# Designing a minibinder for a peptidase C39 domain

The target is a peptidase C39 domain-containing protein from Alphaproteobacteria.

Target sequence: MRDLRLALCLVTLLAAAPAKADMFPGEQLNGQPVVNTWKALRDFRIVKQQLDYSCGAASMATILNEFYGMSVTEEDVLTRMGATDRSSFQQLADVAPSYGVRAGGLILSFDDLRQLKIPAIAYVQYRGEDHFTVIRGMRRDGLVHVADPSWGNRQLTAHQFRRMWEAPDTDGTPRGRILLLIPQDMSLAQIDTTFFREPAGWSLSLRAIPLSH

Starting binder sequence: MDEDDDDFDWQLDEEELAELIKQILKAFNKAMKLAKKSKKKGKKTVRYRVVFFNGKPYKLYVDLDTGMFVLRR

This is the structural model for those sequences.
């Protein structure tokens, strides 16, 4: 009897056999796929943070590299900021011009965030701890795709995301904070719209994975 | 059924994104100019400018205490 746990859980999908396709067909029983490159999917197109306090720098590098076609390392961002602890949006915004990018902080509702349609750094609070993450995209059903510098790629429900992102504004409306990174000269940026999408061939796997562990 | 493109809410093409980015940059530049005028006058009140975003009008406020922009309908 096969272990359906292995075929279904976060470890159940991906790896390419020899043909350079890294997809591993499910060790399946009735067609259930098997995954063996989950770390590659988890971290796909993400600059992972290397330090406990570097999530902002990693988030910035992810957007600059993967959406705007630049070549930026987390270390370079940290060095330009002179950072030795967790960064603020203001510190990230202060170094953005050195990359030819204007940064702007926004406070907006979730409904307005859905209309944004470009990647942004989000300021979130999770389990009592402040964190920066990347909003990589949204689906029409309200799923939020984050490219998290610690957690990797995740699809969150609107409820899950809003619980950690929004708070009552001065007028009582729930709003959250983002930082936009906007190239000042579009001839120096190469927008890559594929950044909005899940990895080819594995989008079903990411959506099918249970949110509960 | 192929749901990849139809399920994504964020799927502007390169030309649409370039135009959106230009509009956002213009809005930021104008909002910062407004913030500088308000700060020079010593006002605490957030000022706004109507901006269009995906064909819809929004009020873009600048919070003079934090320097953050606030987008409201």
């Amino acid at each position: 009897m096969r272990d359906l746990r292995l075929a279904l859980c976060l470890v159940t999908l991906l790896a390419a056999a020899p043909a350079k396709a890294d997809m591993f067909p499910g060790e399946q029983l009735n067609g259930q796929p098997v995954v063996n490159t989950w770390k590659a999917l988890r971290d796909f197109r993400i600059v992972k943070q290397q330090l406990d306090y570097s999530c902002g720098a990693a988030s910035m590098a992810t957007i600059l590299n993967e959406f705007y076609g630049m070549s930026v390392t987390e270390e370079d961002v940290l060095t330009r900021m002179g950072a030795t602890d967790r960064s603020s949006f203001q510190q990230l915004a202060d170094v953005a011009p050195s990359y030819g990018v204007r940064a702007g902080g926004l406070i907006l509702s979730f409904d307005d965030l859905r209309q944004l349609k470009i990647p942004a750094i989000a300021y979130v609070q999770y389990r009592g701890e402040d964190h920066f993450t990347v909003i990589r995209g949204m689906r029409r059903d309200g799923l939020v795709h984050v490219a998290d510098p610690s957690w990797g790629n995740r699809q969150l429900t609107a409820h899950q995301f809003r619980r950690m992102w929004e708070a009552p504004d001065t007028d009582g409306t729930p709003r959250g904070r983002i930082l936009l990174l906007i190239p000042q000269d579009m001839s120096l940026a190469q927008i890559d719209t594929t950044f909005f999408r899940e990895p080819a061939g594995w989008s079903l796997s990411l959506r099918a994975i249970p949110l509960s562990h | 059924m192929d749901e990849d493109d139809d399920d994504f809410d964020w799927q502007l093409d390169e030309e649409e994104l370039a135009e959106l980015i230009k509009q956002i940059l213009k809005a930021f530049n104008k909002a910062m100019k407004l913030a500088k005028k308000s700060k020079k006058k010593g006002k605490k009140t957030v000022r706004y400018r109507v901006v269009f975003f995906n064909g819809k009008p929004y009020k873009l406020y600048v919070d003079l205490d934090t320097g953050m922009f606030v987008l409201r309908r």

All structures and binding effects described here are predicted by computer, not measured in a laboratory.

## The binder's N-terminal loop and helix

The binder's D5, in its N-terminal loop, forms a salt bridge with target R197. What does lengthening it with D5E do?

Prediction: Computed binding stays about the same. Glutamate keeps the charge and the salt bridge, so either acid seems to serve. The starting design remains the best so far.

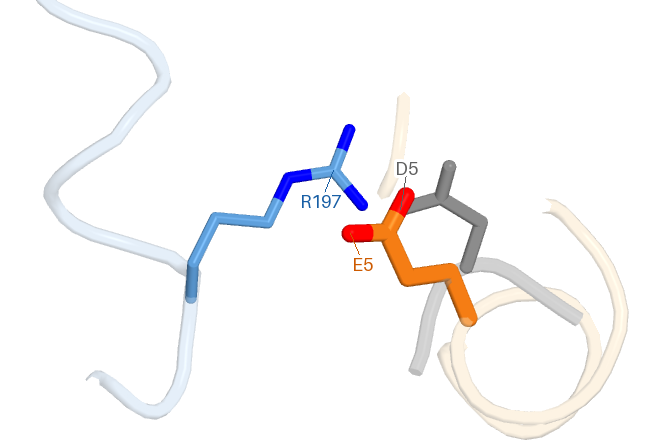
D5E beside target R197, with the old side chain gray, the new one orange and target residues blue. These views use one predicted model apiece and draw its polar contacts as dashes; the text follows the consensus of the predictions, so the two can differ.

On the binder's helix, L20 only grazes target L116, K117 and I118. How does the longer, more flexible L20M fare?

Prediction: It comes out behind. Methionine packs against target I118, but binder D9 loses its salt bridge to target K117, and binder L71 its backbone hydrogen bond to target I107. The local gain may come at the cost of the wider fit.

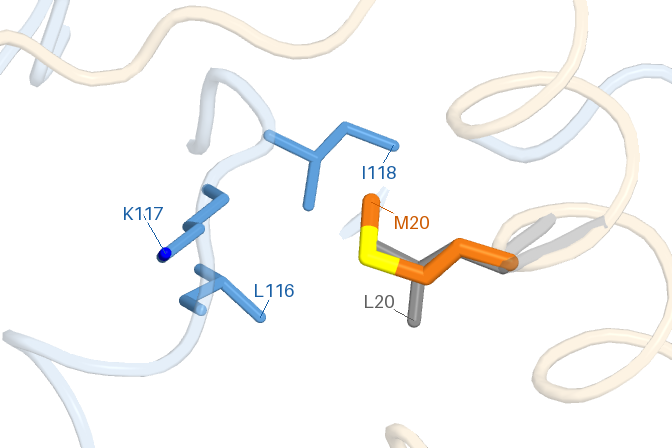
L20M with target L116, K117 and I118.

Besides that salt bridge, binder D9 makes backbone hydrogen bonds with target K117 and M138 and rests against R139 and R140. What happens when D9L removes its charge?

Prediction: Computed binding goes up, and D9L joins the best design so far. Leucine lies against target G137, M138, R139, H145 and F196, and its backbone bonds with F196. Burying a nonpolar side chain probably repays the lost salt bridge.

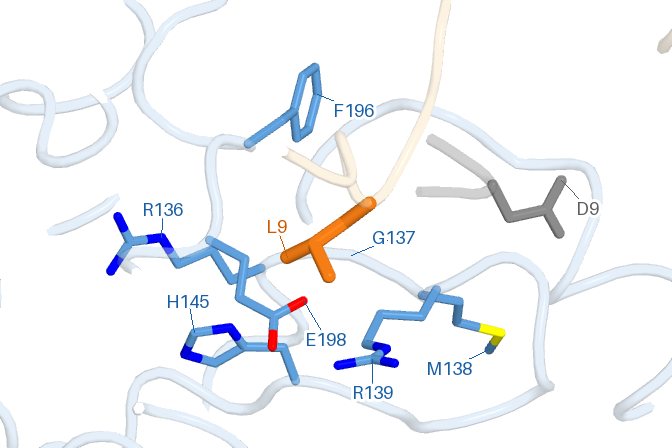
An overlay of D9L near target M138, R139, H145 and F196.

## The loop and the binder's strands

In the binder's loop, F8 lies against target R197 and Q11 brushes R140, while V70, on the third strand, contacts target I107. Does F8Y/Q11Y/V70I help or hurt?

Prediction: The calculation disfavors it. Y8 and I70 keep the same partners, and Y11 only skims target T193. Elsewhere, the binder's helix gains some packing, but binder Y58 lets go of target D112 and binder F53 of target Q115. No one mutation can be blamed.

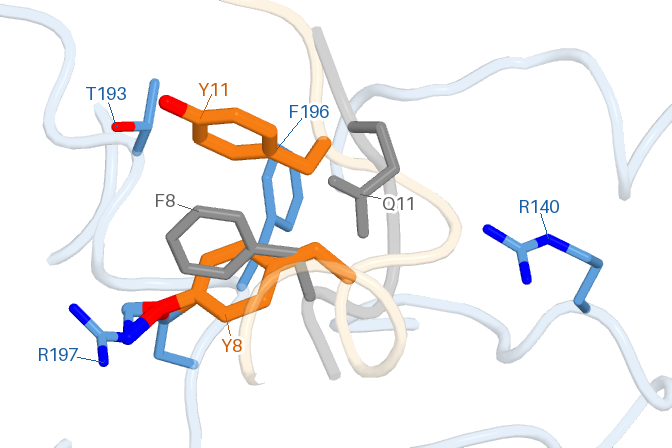
F8Y/Q11Y with target R140, T193, F196 and R197.

Binder L9 sits against target M138 and F196. On the strands, binder F53 touches target Q115 and L116, and binder F69 pairs its backbone with target G105 and I107. What about L9Q/F53Y/F69L?

Prediction: It falls far behind, and no reliable bound structure emerges. Polar glutamine may suit leucine's nonpolar surroundings poorly, though either aromatic replacement could also matter.

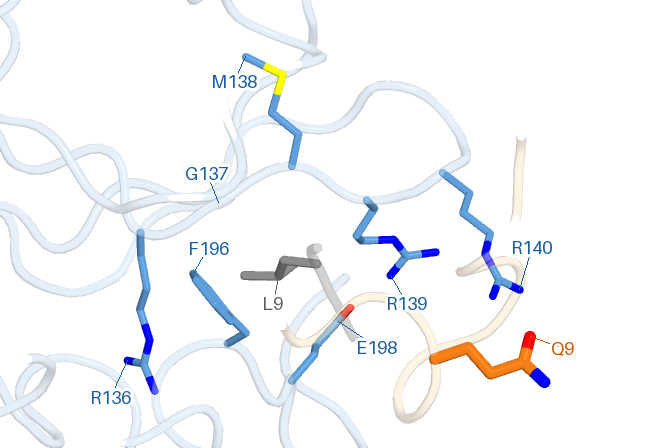
An overlay of L9Q near target M138, R139 and F196.

The next candidate changes L9 again, along with L20, at the edge of target L116–I118, and K56, on the second strand, which hydrogen-bonds to target Q115. Where does L9A/L20E/K56Y land?

Prediction: Computed binding drops sharply, and the binder's placement is uncertain. Alanine offers less packing surface, glutamate brings charge near nonpolar residues, and tyrosine removes lysine's amino group. Any of these could contribute.

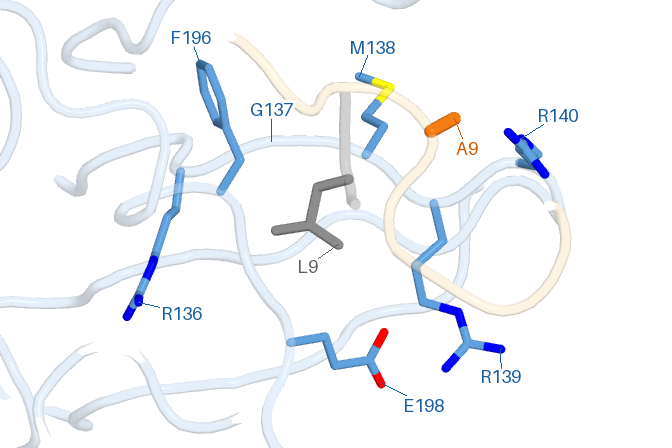
An overlay of L9A near target G137, M138 and F196.

Binder W10 nestles among target L116, K117, I118, I135, M138 and F196 and hydrogen-bonds to the backbone of R114. Binder D7 lies near the like-charged target E198, and binder E14 grazes target I191 and T193. What does D7L/W10V/E14D do?

Prediction: It is strongly disfavored and yields no dependable complex. The likeliest cause is W10V, since valine can neither fill tryptophan's space nor donate a side-chain hydrogen bond, but it is not tested alone.

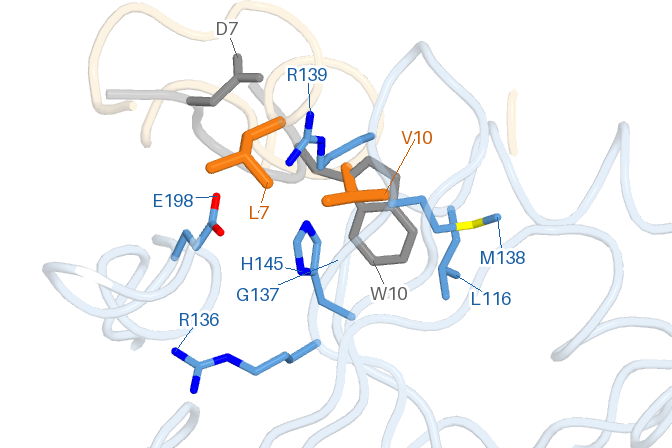
D7L/W10V with target L116, M138, R139 and E198.

## Against the target's sheet

F28, on the binder's helix, rests on target G104 and L180. How does the larger ring of F28W compare?

Prediction: It comes out far behind. Tryptophan also reaches target R102, A103 and I182, but binder L25 loses target Q184, and binder F53 loses target Q115 and L116. The bulkier ring may push the binder out of position.

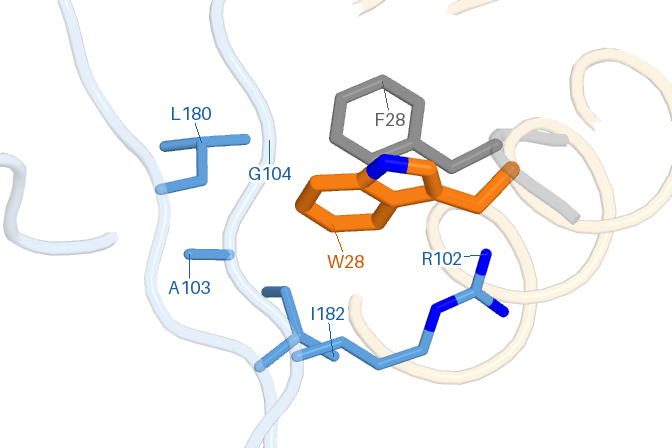
F28W with target R102, A103, G104, L180 and I182.

Binder V70 meets target I107, between two binder residues that pair with the target's backbone. What follows from V70R?

Prediction: The mutation is predicted to weaken binding greatly, leaving no trustworthy arrangement of the chains. A long, positive side chain probably fits poorly against isoleucine, with target R175 and R177 nearby.

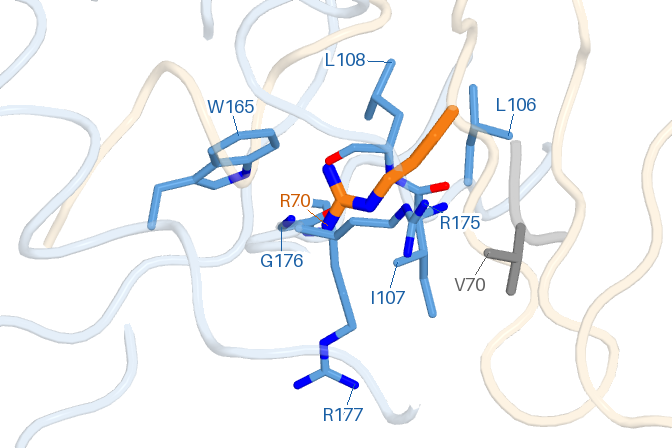
An overlay of V70R near target I107, R175 and R177.

The binder's last residue, R73, forms a salt bridge with target D112. What if it changes together with F28, on target G104 and L180, and V70, on target I107, in F28W/V70I/R73D?

Prediction: Computed binding falls steeply. I70 keeps its partner, but D73 puts a negative charge beside target D112, and binder L25 slips off target R102 and Q184. F28W is costly alone, so the charge reversal's share is unclear.

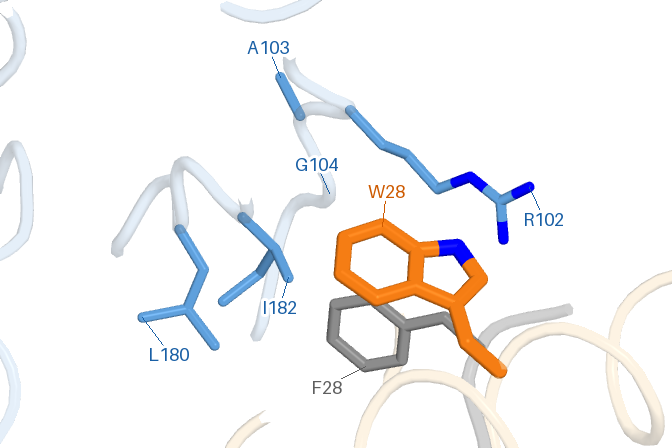
F28W in this candidate, with target R102, G104, L180 and I182.

## Across the loop, helix and strands

Binder W10 fills its pocket by target I118 and M138. On the helix, E14 skims target I191, and L17 packs against target F67, I191 and F196. How does W10N/E14P/L17Q do?

Prediction: It trails by a wide margin, without a credible bound structure. Two nonpolar anchors turn polar and proline may disturb the helix, but these effects cannot be separated.

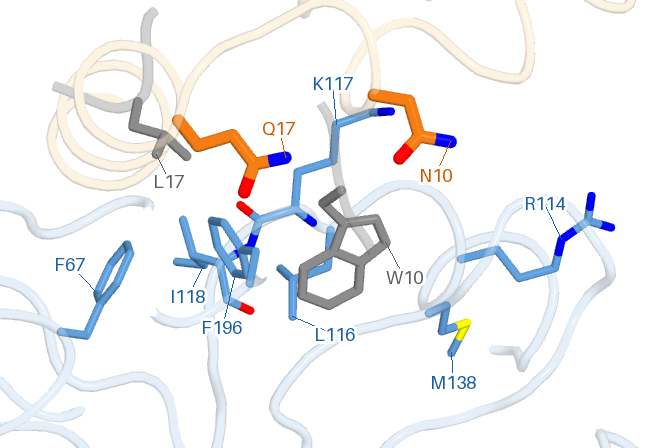
An overlay of W10N/L17Q near target F67, I118, M138 and F196.

Binder L12 leans on target K117, and binder N54 hydrogen-bonds to target Q115. On the third strand, M68 spans target F89, G105, L106, I107 and R177. What is the effect of L12Q/N54E/M68I?

Prediction: It is predicted to weaken binding. Q12 and E54 hardly reach the target, and I68 retains only target I107. Shorter, branched isoleucine seems to lack methionine's reach, though all three positions lose contact.

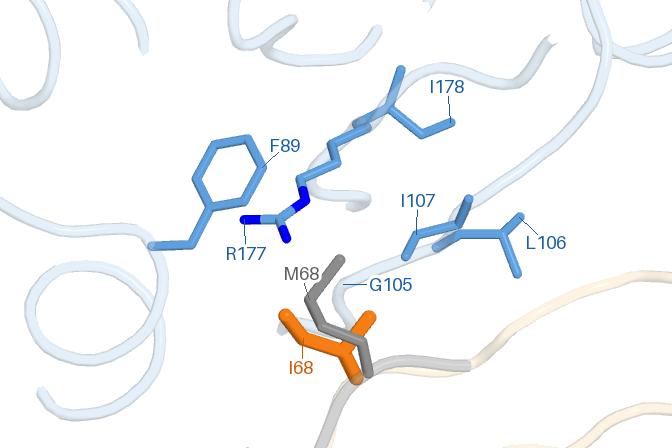
M68I with target F89, G105, I107 and R177.

Binder N29 hydrogen-bonds to target R102, binder R72 forms salt bridges with target D169 and D171, and binder L9 packs near target M138 and R139. What comes of L9R/N29S/R72E?

Prediction: The calculation heavily disfavors it and cannot place the binder with confidence. Repulsion is plausible both for arginine near target R139 and for glutamate near the aspartates, and serine may be too short for target R102.

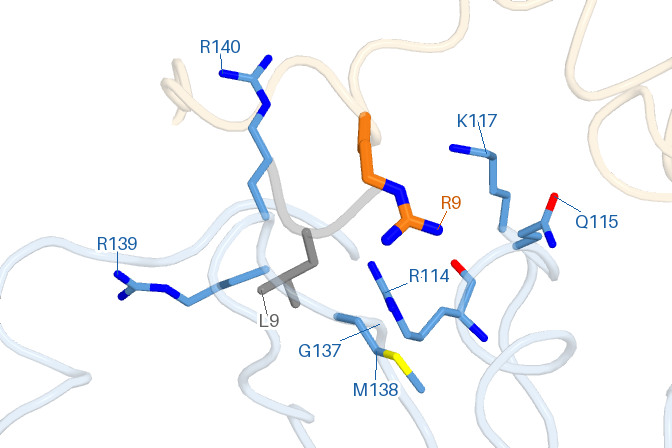
An overlay of L9R near target R114, K117, M138 and R139.

On the helix, binder I21 contacts target Y68, M186 and I191. Binder F8 lies on target R197, and binder F69 pairs with the target's backbone at G105 and I107. How does F8Y/I21M/F69Y turn out?

Prediction: It comes out ahead and becomes the best design so far. Methionine keeps isoleucine's partners and adds target F67, I118 and I182. Y8 gains a hydrogen bond to the backbone of target E198, and Y69 one to target R102. Fuller packing and new polar contacts may both help, but no mutation is isolated.

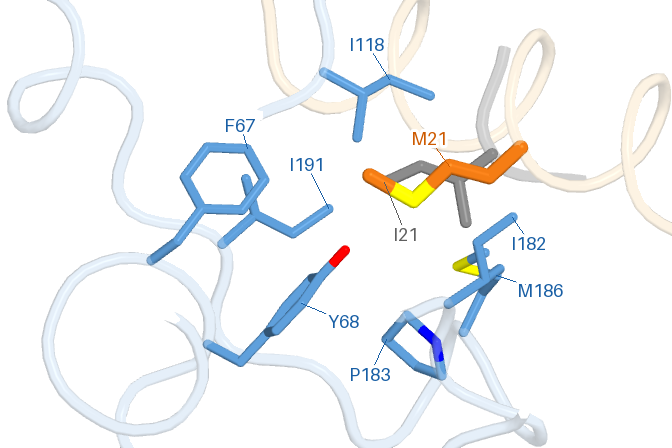
I21M with target F67, Y68, I118, I182, M186 and I191.

In this design, binder L20 packs against target I118. What does an aromatic ring do there, in L20F?

Prediction: Computed binding goes down sharply. Phenylalanine adds target L116 and K117, but binder L17 loses target F67 and I191, and binder E14 loses I191 too. As with methionine here, a larger side chain seems to disturb contacts elsewhere.

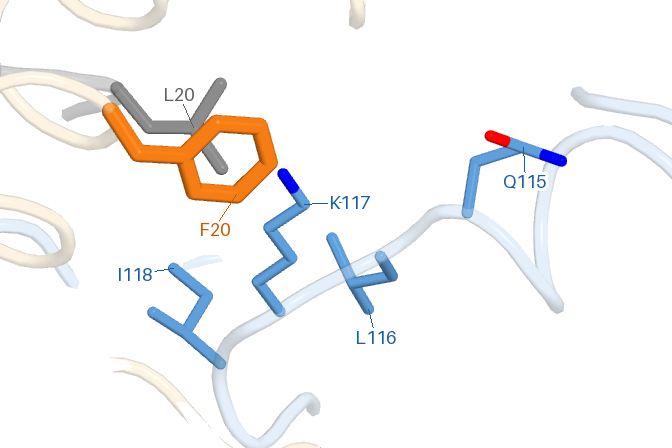
L20F with target Q115, L116, K117 and I118.

## What this target wants

The best design overall carries F8Y/D9L/I21M/F69Y. It comes out far ahead of the start in the prediction, with a confidently modelled interface.

Final binder sequence: MDEDDDDYLWQLDEEELAELMKQILKAFNKAMKLAKKSKKKGKKTVRYRVVFFNGKPYKLYVDLDTGMYVLRR

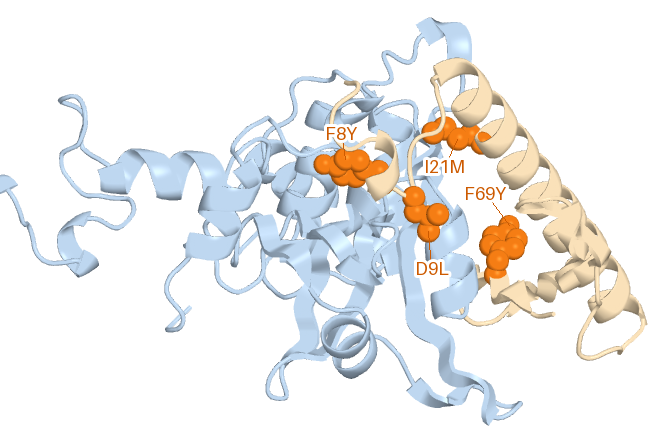
The final complex, with the target pale blue, the binder pale orange and the side chains that differ from the start as orange spheres.

The predictions favor nonpolar anchors in the binder's loop: leucine at 9, near target M138, and tryptophan at 10, between target I118, M138 and F196. On the helix, they favor L17 and M21 against the patch around target F67 and I191, with L20 on target I118 and F28 over target G104 and L180.

The binder's third strand pairs with the backbone of target G105 and I107, with far-reaching methionine at 68 and compact valine at 70. Around these cores, the favored design has an acid at 5 for target R197, arginines at 72 and 73 for target D169, D171 and D112, and hydrogen bonds from Y8, N29 and Y69. Support for many of these choices comes only from contacts and combined mutations.

The calculations most clearly disfavor extra bulk at binder positions 20 and 28 and arginine at 70. Candidates that shrink the loop anchors, make them polar or reverse the terminal arginines' charge also fall far behind. Added contacts at one position appear worthwhile only when the rest of the interface stays seated.